# Reshaping a nanobody against a Pelagibius YdcH family protein

The target is a YdcH family protein from Pelagibius: MPQGVSPRRKTYPGSGVASRFRALLLTHRSLEEKLETELKRPLPDTATLRRLKRRKLTIKDELEAIQRLLEAMRTAGEGRQVVHAI

The starting nanobody, numbered sequentially along its chain: QVQLQESGGGLVQAGGSLRLSCVASGRTYSGDVMVWFRQAPGKERKFVAAIVREDSVYAESVKGRFTISRDNAKNTVHLQMNSLKPEDTAVYYCHSRAARNRPEYWGKGTQVTVSS

Folding the sequences together gives this model.
């Protein structure tokens, strides 16, 4: 039997962290384009701008977290390849 | 200062399961990367798994058998270890990497021994 009705989100290669990182980058770019479009309107909608800015910030936080996750894996797991050289 | 305390290690037969816990004192883990490492006698320390928010990564040798999870309300990270093998025998360490340039911390380790 499967271990539950809905699988937890996973970060291994098949649906992995790299694919999620790329998807987040595309989403971030899309949000920037939507912000630019709204700002060029004669009367930009303040609620729309606030919503888009909030979403963009959330995506940025997720991108930064994934970068730190990948750094932790690389600095610890590679034997001869140490990503941080401190 | 943050102190990390691991628990849940012990002796188990091959094929068995253990659940490790790592409790942090003095701060929350929101946004921090939490990592499990292991070190067998005479071997170098090796990466096992890491988690930040809801994203996790695993060493190839443990994928599908181990699951890392976090309970932010209790400042605790877990490592559920299933289908254990003798080669999983090691001291397991909890490690914390804070956002940006904040300090990293290490626990003292908990022994896991898997007998055949």
């Amino acid at each position: 039997m499967p271990q539950g009705v809905s699988p937890r989100r996973k970060t291994y290669p098949g649906s992995g962290v790299a694919s999620r990182f790329r998807a987040l980058l595309l989403t971030h770019r899309s949000l920037e384009e939507k912000l630019e479009t709204e700002l060029k309107r004669p009367l930009p909608d303040t609620a729309t701008l606030r919503r888009l800015k909030r979403r963009k910030l959330t995506i940025k936080d997720e991108l930064e977290a994934i970068q730190r996750l990948l750094e932790a894996m690389r600095t610890a797991g590679e034997g001869r390849q140490v990503v941080h050289a401190i | 200062q943050v102190q990390l305390q691991e628990s849940g290690g012990g002796l188990v037969q091959a094929g068995g399961s253990l659940r490790l816990s790592c409790v942090a004192s003095g701060r929350t883990y929101s946004g921090d990367v939490m990592v499990w490492f292991r070190q067998a006698p005479g071997k170098e320390r090796k990466f096992v798994a890491a988690i930040v928010r809801e994203d996790s990564v695993y060493a190839e040798s443990v994928k599908g058998r181990f699951t890392i999870s976090r309970d932010n309300a209790k400042n605790t990270v877990h490592l559920q270890m299933n289908s254990l093998k003798p080669e999983d025998t090691a001291v397991y360490y909890c490690h914390s990497r804070a956002a940006r340039n904040r300090p990293e911390y290490w626990g003292k380790g908990t022994q896991v021994t898997v007998s055949s």

All structures and outcomes described here are computational predictions about the binding interface, not measurements.

## The binding loops and the target's helical surface

The first variant is V35L, in CDR1, where Val35 only grazes target Ala72. The sequence containing V35L is predicted to bind about as tightly as the starting design, which remains the parent sequence, the best so far and the basis for the next variant. The pose shifts and binder Arg97 gains a hydrogen bond to target Thr75, but the larger leucine still only grazes Ala72.

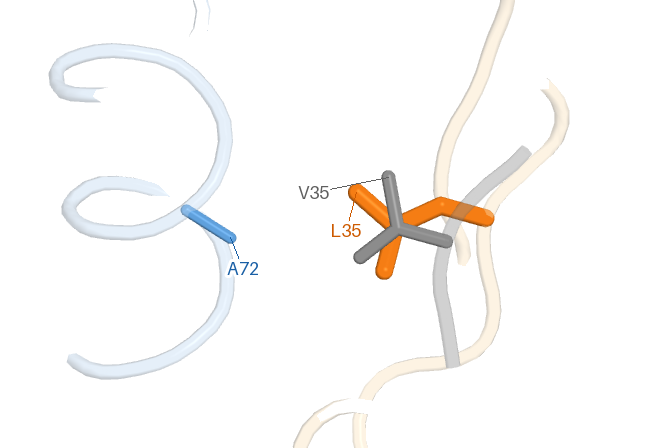
V35L is shown beside target Ala72, with the old side chain gray, the new one orange and target residues blue. In every panel, a dashed line is a polar contact in that particular model; the discussion ignores those that don't recur across predictions.

R97E reverses the charge of a CDR3 arginine that rests against target Ala72. This variant likely binds far more loosely than the parent sequence, according to the prediction, and is dropped. It has no reliable pose, so repulsion from nearby target Glu71 is only a possible explanation.

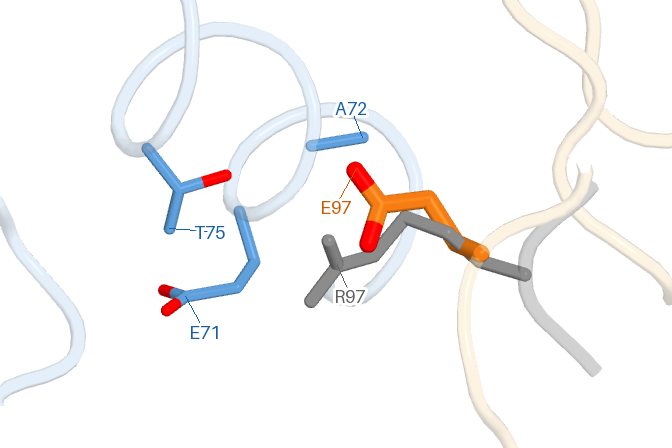
R97E is laid onto the earlier pose, near target Glu71, Ala72 and Thr75.

G31S+S56T+A99P changes all three loops. Gly31 makes a backbone hydrogen bond to target Arg68, which binder Ala99 just reaches, while Ser56 brushes target Tyr12, Val17 and Leu69. Against the parent sequence, the predicted outcome is a wash, and nothing is kept. In a shifted pose, Ser31 retains the bond, Pro99 leans on Arg68, and Thr56 makes only light contacts.

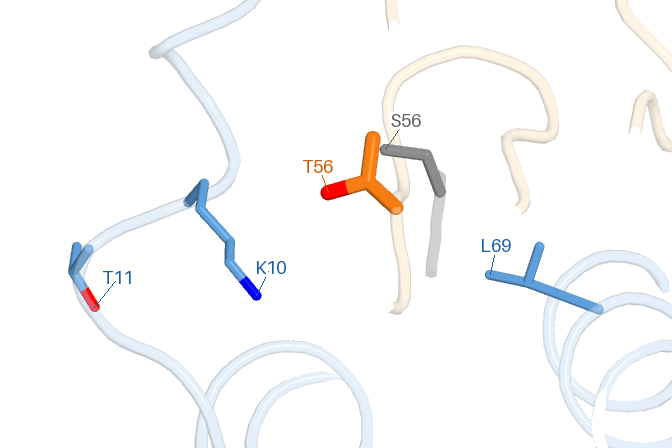
S56T is shown with target Lys10, Thr11 and Leu69.

S56P modifies the same lightly engaged CDR2 serine, this time alone. Predicted affinity falls, so serine stays. The variant cannot be placed with confidence. Proline restricts the backbone and removes its amide hydrogen, either of which may disturb this stretch of CDR2.

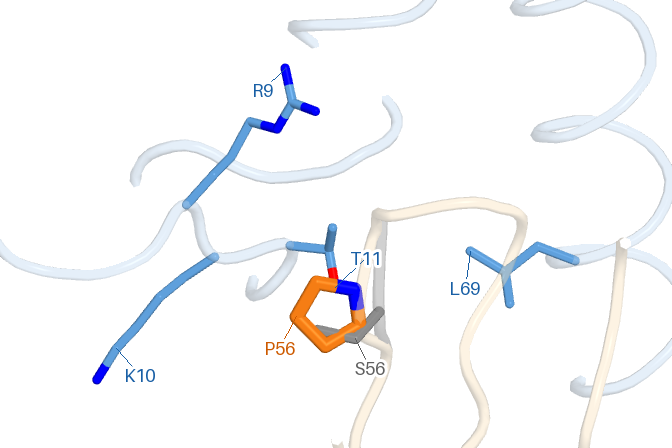
S56P is laid onto the earlier pose, near target Arg9, Lys10, Thr11 and Leu69.

V57F replaces a CDR2 valine that sits against target Val17, Leu69 and Met73. The modelled interaction benefits, and this variant becomes the parent sequence. Phe57 reaches target Tyr12, Val17, Arg20, Ile66 and Leu69, suggesting that its ring fills a largely hydrophobic site more completely than valine does. The pose also shifts: binder Val33, Val35 and Phe37 gain contact with target Ala65, Leu69 and Ala72, respectively. In exchange, Gly31 loses its bond to target Arg68, and Val33 leaves Arg68 and Leu69.

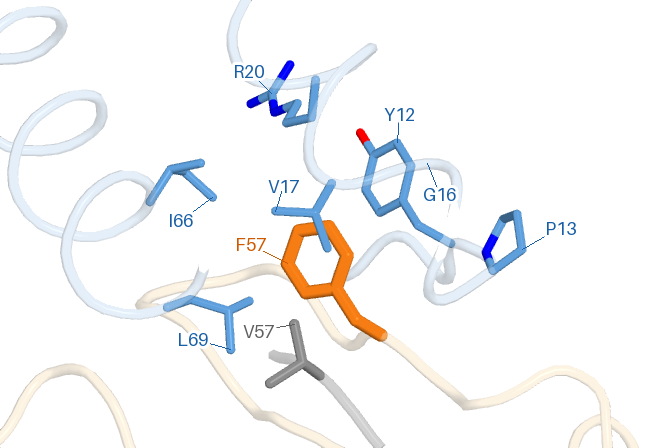
V57F is shown among target Tyr12, Val17, Arg20, Ile66 and Leu69.

## Around target Arg20 and Arg68

D55L removes a charge from CDR2. Asp55 lies against target Tyr12 and forms a salt bridge with target Arg20, although it is also close to the target's negatively charged Glu62. The sequence containing D55L is predicted to bind more loosely and is set aside. Leu55 touches Tyr12 and Arg20, but binder Phe57 loses contact with target Ile66. The salt bridge seems to be worth more than relief from the neighboring like charge.

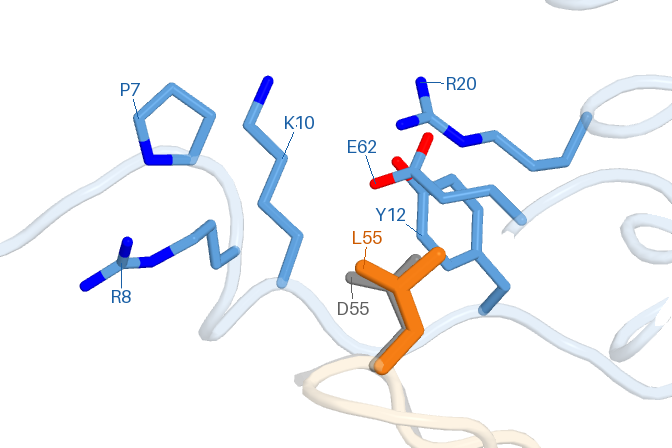
D55L is shown with target Lys10, Tyr12, Arg20 and Glu62.

D32Y+E54Y+D55G replaces three acidic residues. Asp32 and Asp55 form salt bridges with target Arg68 and Arg20, respectively, and Glu54 skims target Arg8, Arg9 and Lys10. Binding is expected to be far looser than for the parent sequence, which stands. No dependable pose emerges. Stripping negative charge from beside so many basic residues is a plausible cause, but no single mutation can be blamed.

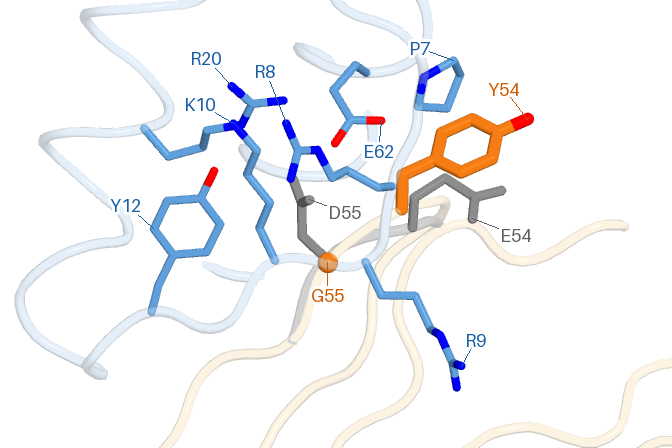
E54Y and D55G are laid onto the earlier pose, near target Arg8, Arg9, Lys10, Tyr12, Arg20 and Glu62.

A50S+R97N+A99V spans CDR2 and CDR3. Ala50 contacts target Leu69, Arg97 lies against target Arg68 and makes a backbone hydrogen bond to it, and Ala99 just reaches the same arginine. The computed outcome is a loss relative to the parent sequence, and the mutations are discarded. Each new residue keeps its predecessor's contacts, so these do not explain the result. Elsewhere, binder Phe57 and Arg100 lose contact with target Ile66 and Gln67, respectively, which may contribute.

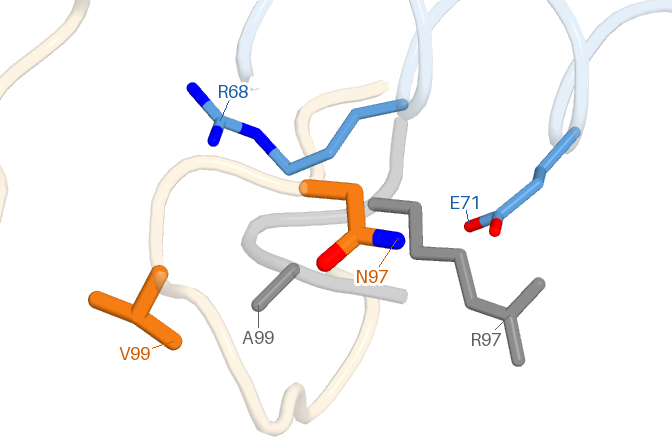
R97N and A99V are shown with target Arg68 and Glu71.

## CDR2 and the target strand around Tyr12

V52T+R53L+Y58W modifies the binder entirely within CDR2. Val52 contacts target Ala65, Ile66 and Leu69, and Arg53 contacts target Asp61, Glu62 and Ala65. Tyr58 rests on target Thr11 and pairs its backbone with those of target Tyr12 and Gly14. Predicted affinity rises, and all three mutations join V57F in the parent sequence.

Thr52 is shaped like valine but carries a hydroxyl, and it now hydrogen-bonds to target Glu62. Both Thr52 and Leu53 make backbone hydrogen bonds to target Arg9, and Leu53 also makes one to Glu62. Trp58 keeps the backbone pairing, lies against target Tyr12 and Pro13, and hydrogen-bonds to Thr11 and the backbone of Tyr12. This richer network probably outweighs the losses in CDR3, including Arg97's bond to target Arg68, though the credit cannot be divided among the mutations.

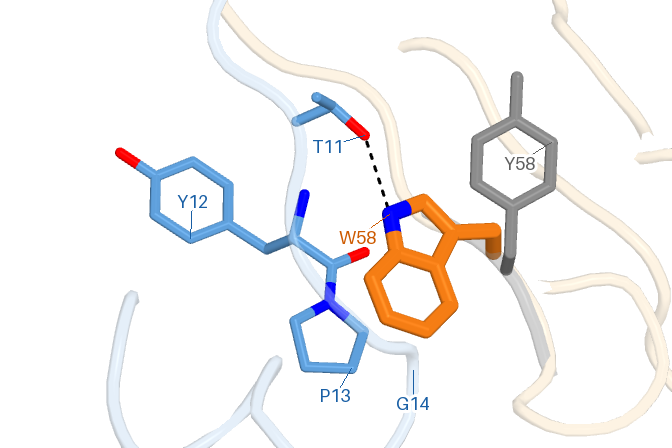
Y58W is shown beside target Thr11, Tyr12, Pro13 and Gly14.

D55E lengthens the acid that touches target Tyr12, pairs with target Arg20 and now also makes a backbone hydrogen bond to target Arg9. The predicted interaction is essentially unaffected, so aspartate stays. Glu55 preserves all of these contacts, although binder Val33 and Trp106 part from target Ala65 and Ala76. Charge appears to matter more here than exact length.

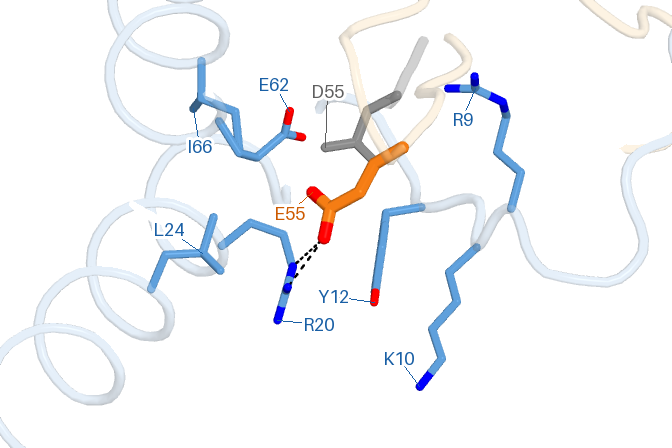
D55E is shown with target Arg9, Tyr12, Arg20 and Glu62.

D55T exchanges that same salt-bridging aspartate for a small, neutral, polar residue. The sequence containing D55T is computed to bind more loosely and is not kept. Thr55 contacts target Lys10 and Tyr12 and hydrogen-bonds to target Glu62, but this apparently does not repay the lost links to Arg20 and Arg9.

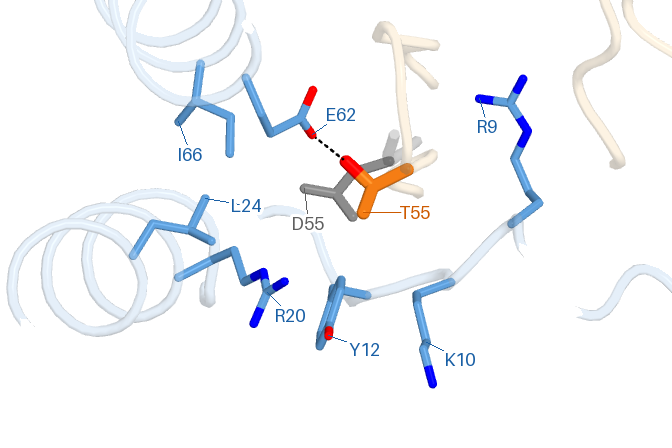
D55T is shown with target Arg9, Lys10, Tyr12, Arg20 and Glu62.

In G31D+F57D+W58Y, the outgoing Gly31 has no steady partner, Phe57 occupies the site between target Val17, Ile66 and Leu69, and Trp58 lies along the target strand. The prediction puts binding far below that of the parent sequence, which is retained. There is no trustworthy pose to inspect. A charge in the hydrophobic site is the natural suspect, since tyrosine at binder position 58 was compatible with earlier poses, but F57D is not tested alone.

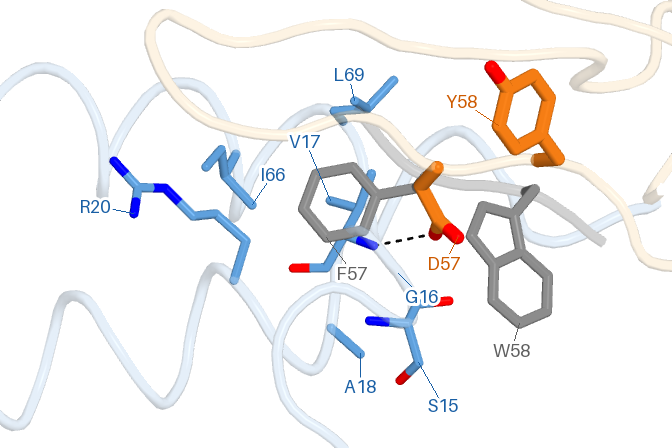
F57D and W58Y are shown with target Val17, Arg20, Ile66 and Leu69.

S56I replaces a serine whose backbone now pairs with those of target Lys10 and Tyr12. Compared with the parent sequence, the modelled result is a wash, and serine remains. Ile56 keeps the pairing and adds contact with target Arg9 and Thr11. Gains elsewhere, including a salt bridge from binder Asp32 to target Arg68, may be cancelled by hydrogen bonds lost at binder Asp55 and Trp58.

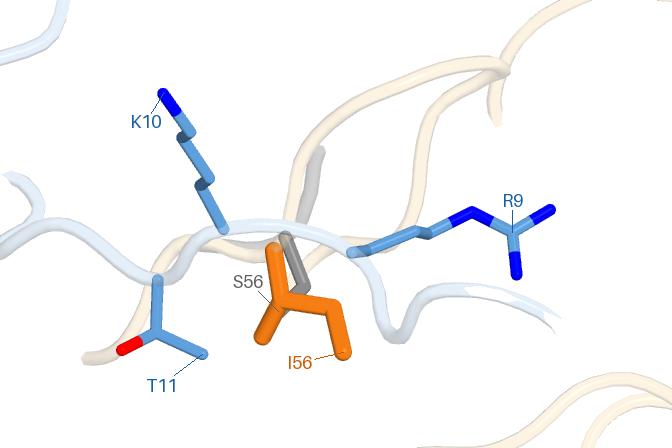
S56I is shown beside target Arg9, Lys10 and Thr11.

## Along the helix bearing target Glu62 and Ala65

G31N+V33L+F57L alters the unengaged Gly31, the Val33 that meets target Ala65 and Leu69, and the Phe57 ring that spans from target Tyr12 to Leu69. Predicted affinity falls steeply, and the variant is dropped. Its pose is uncertain. Leucine might underfill the ring's site or crowd the helix at binder position 33, but these effects cannot be separated from each other or from G31N.

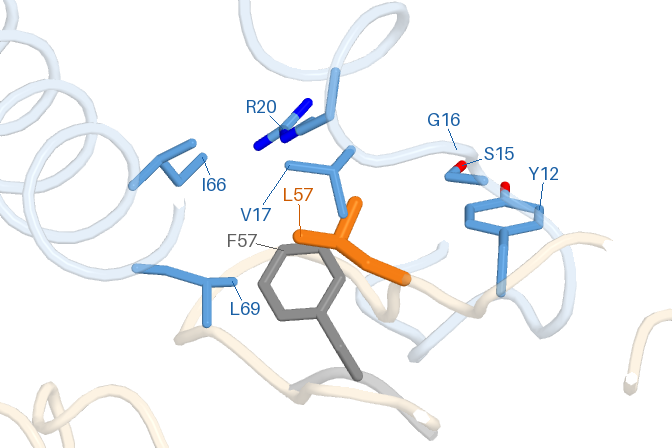
F57L is shown among target Tyr12, Val17, Arg20, Ile66 and Leu69.

A99L enlarges the CDR3 alanine that has only glancing contact with target Arg68. The predicted interaction benefits, and A99L enters the parent sequence. Leu99 settles against target Asp61, Glu64 and Ala65. Even acidic residues offer nonpolar carbons for packing, and leucine probably has the reach to use them. Proline and valine, tried earlier alongside other mutations, touched only Arg68.

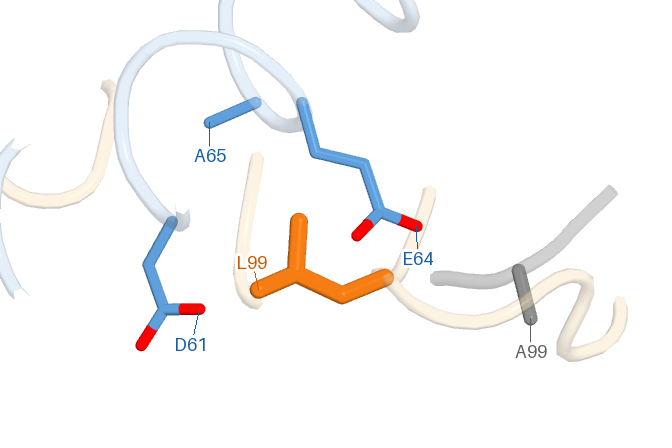
A99L is shown with target Asp61, Glu64 and Ala65, with the old binder laid onto the new pose.

G31N+D55Y+S56T changes the still unengaged Gly31, the Asp55 paired with target Arg20, and Ser56, which hydrogen-bonds to target Lys10, Thr11 and Tyr12. The sequence containing these mutations is predicted to bind with about unchanged tightness and is not adopted. Tyr55 trades the salt bridge for a hydrogen bond to Arg20 and spreads over target Lys10, Tyr12, Leu24, Glu62 and Ile66. Thr56 keeps serine's bonds and adds contact with target Arg9. These gains may balance the missing charge and the packing lost at binder Glu54, Phe57 and Trp58.

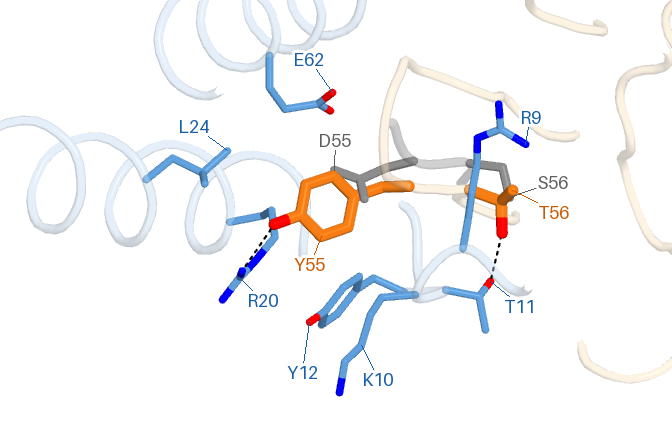
D55Y and S56T are shown with target Arg9, Lys10, Thr11, Tyr12, Arg20, Leu24 and Glu62.

D55Y alone replaces the aspartate facing target Arg9, Tyr12 and Arg20. This variant is expected to bind more loosely than the parent sequence, so Asp55 stays. Tyr55 again makes broad contact, but without the hydrogen bond to Arg20 or the contact with target Ile66. Binder Leu53, Glu54 and Trp58 lose some packing, although binder Tyr29 gains a hydrogen bond to target Asp61. The comparison suggests that G31N, S56T or both compensate for tyrosine in the previous variant.

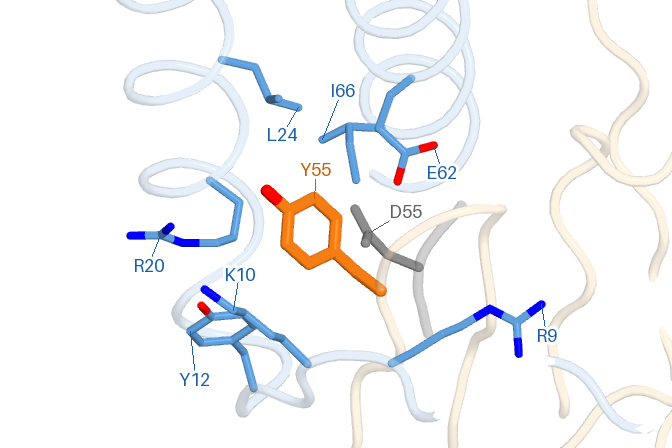
D55Y is shown with target Lys10, Tyr12, Arg20, Leu24, Glu62 and Ile66.

## The interface as a whole

The best design is V52T+R53L+V57F+Y58W+A99L, which has a confidently modelled interface and is predicted to bind far better than the start.

Its sequence is: QVQLQESGGGLVQAGGSLRLSCVASGRTYSGDVMVWFRQAPGKERKFVAAITLEDSFWAESVKGRFTISRDNAKNTVHLQMNSLKPEDTAVYYCHSRALRNRPEYWGKGTQVTVSS

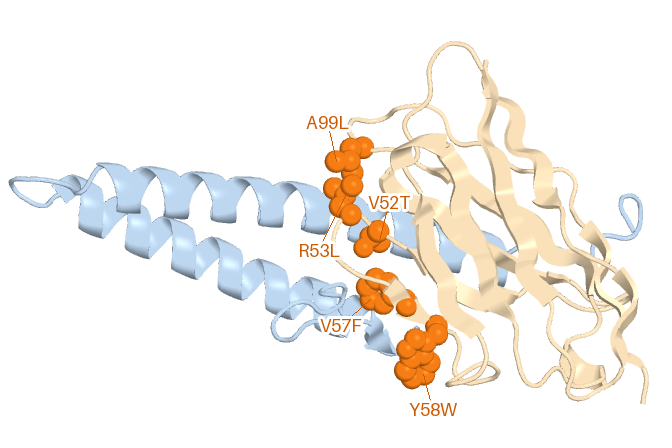
The whole final complex shows the target in pale blue and the binder in pale orange, with side chains that differ from the start as orange spheres.

The predictions favor a binder whose CDR2 carries most of the interface, engaging the target's short strand and its helices together. At binder position 57 they favor phenylalanine, set among target Tyr12, Val17, Arg20, Ile66 and Leu69. Thr52, Leu53 and Trp58 are favored as a group, linking CDR2 to target Arg9, Glu62 and the strand. Position 55 is best kept acidic, as aspartate or glutamate facing target Arg20. Position 56 binds mainly through its backbone and tolerates serine, isoleucine or, in the combinations tried, threonine.

Outside CDR2, the predictions favor leucine at position 99, reaching target Asp61, Glu64 and Ala65, and arginine at 97, which in the final model forms a salt bridge with target Glu71. Binder Val33, Val35, Phe37 and Phe47 cover the nonpolar helical face from target Ala65 to Ala76.

They disfavor glutamate at binder position 97, proline at 56, and a neutral residue at 55 without compensating changes. Replacing Phe57 or removing several of the binder's acids together also looks risky, although that evidence comes only from combined mutations.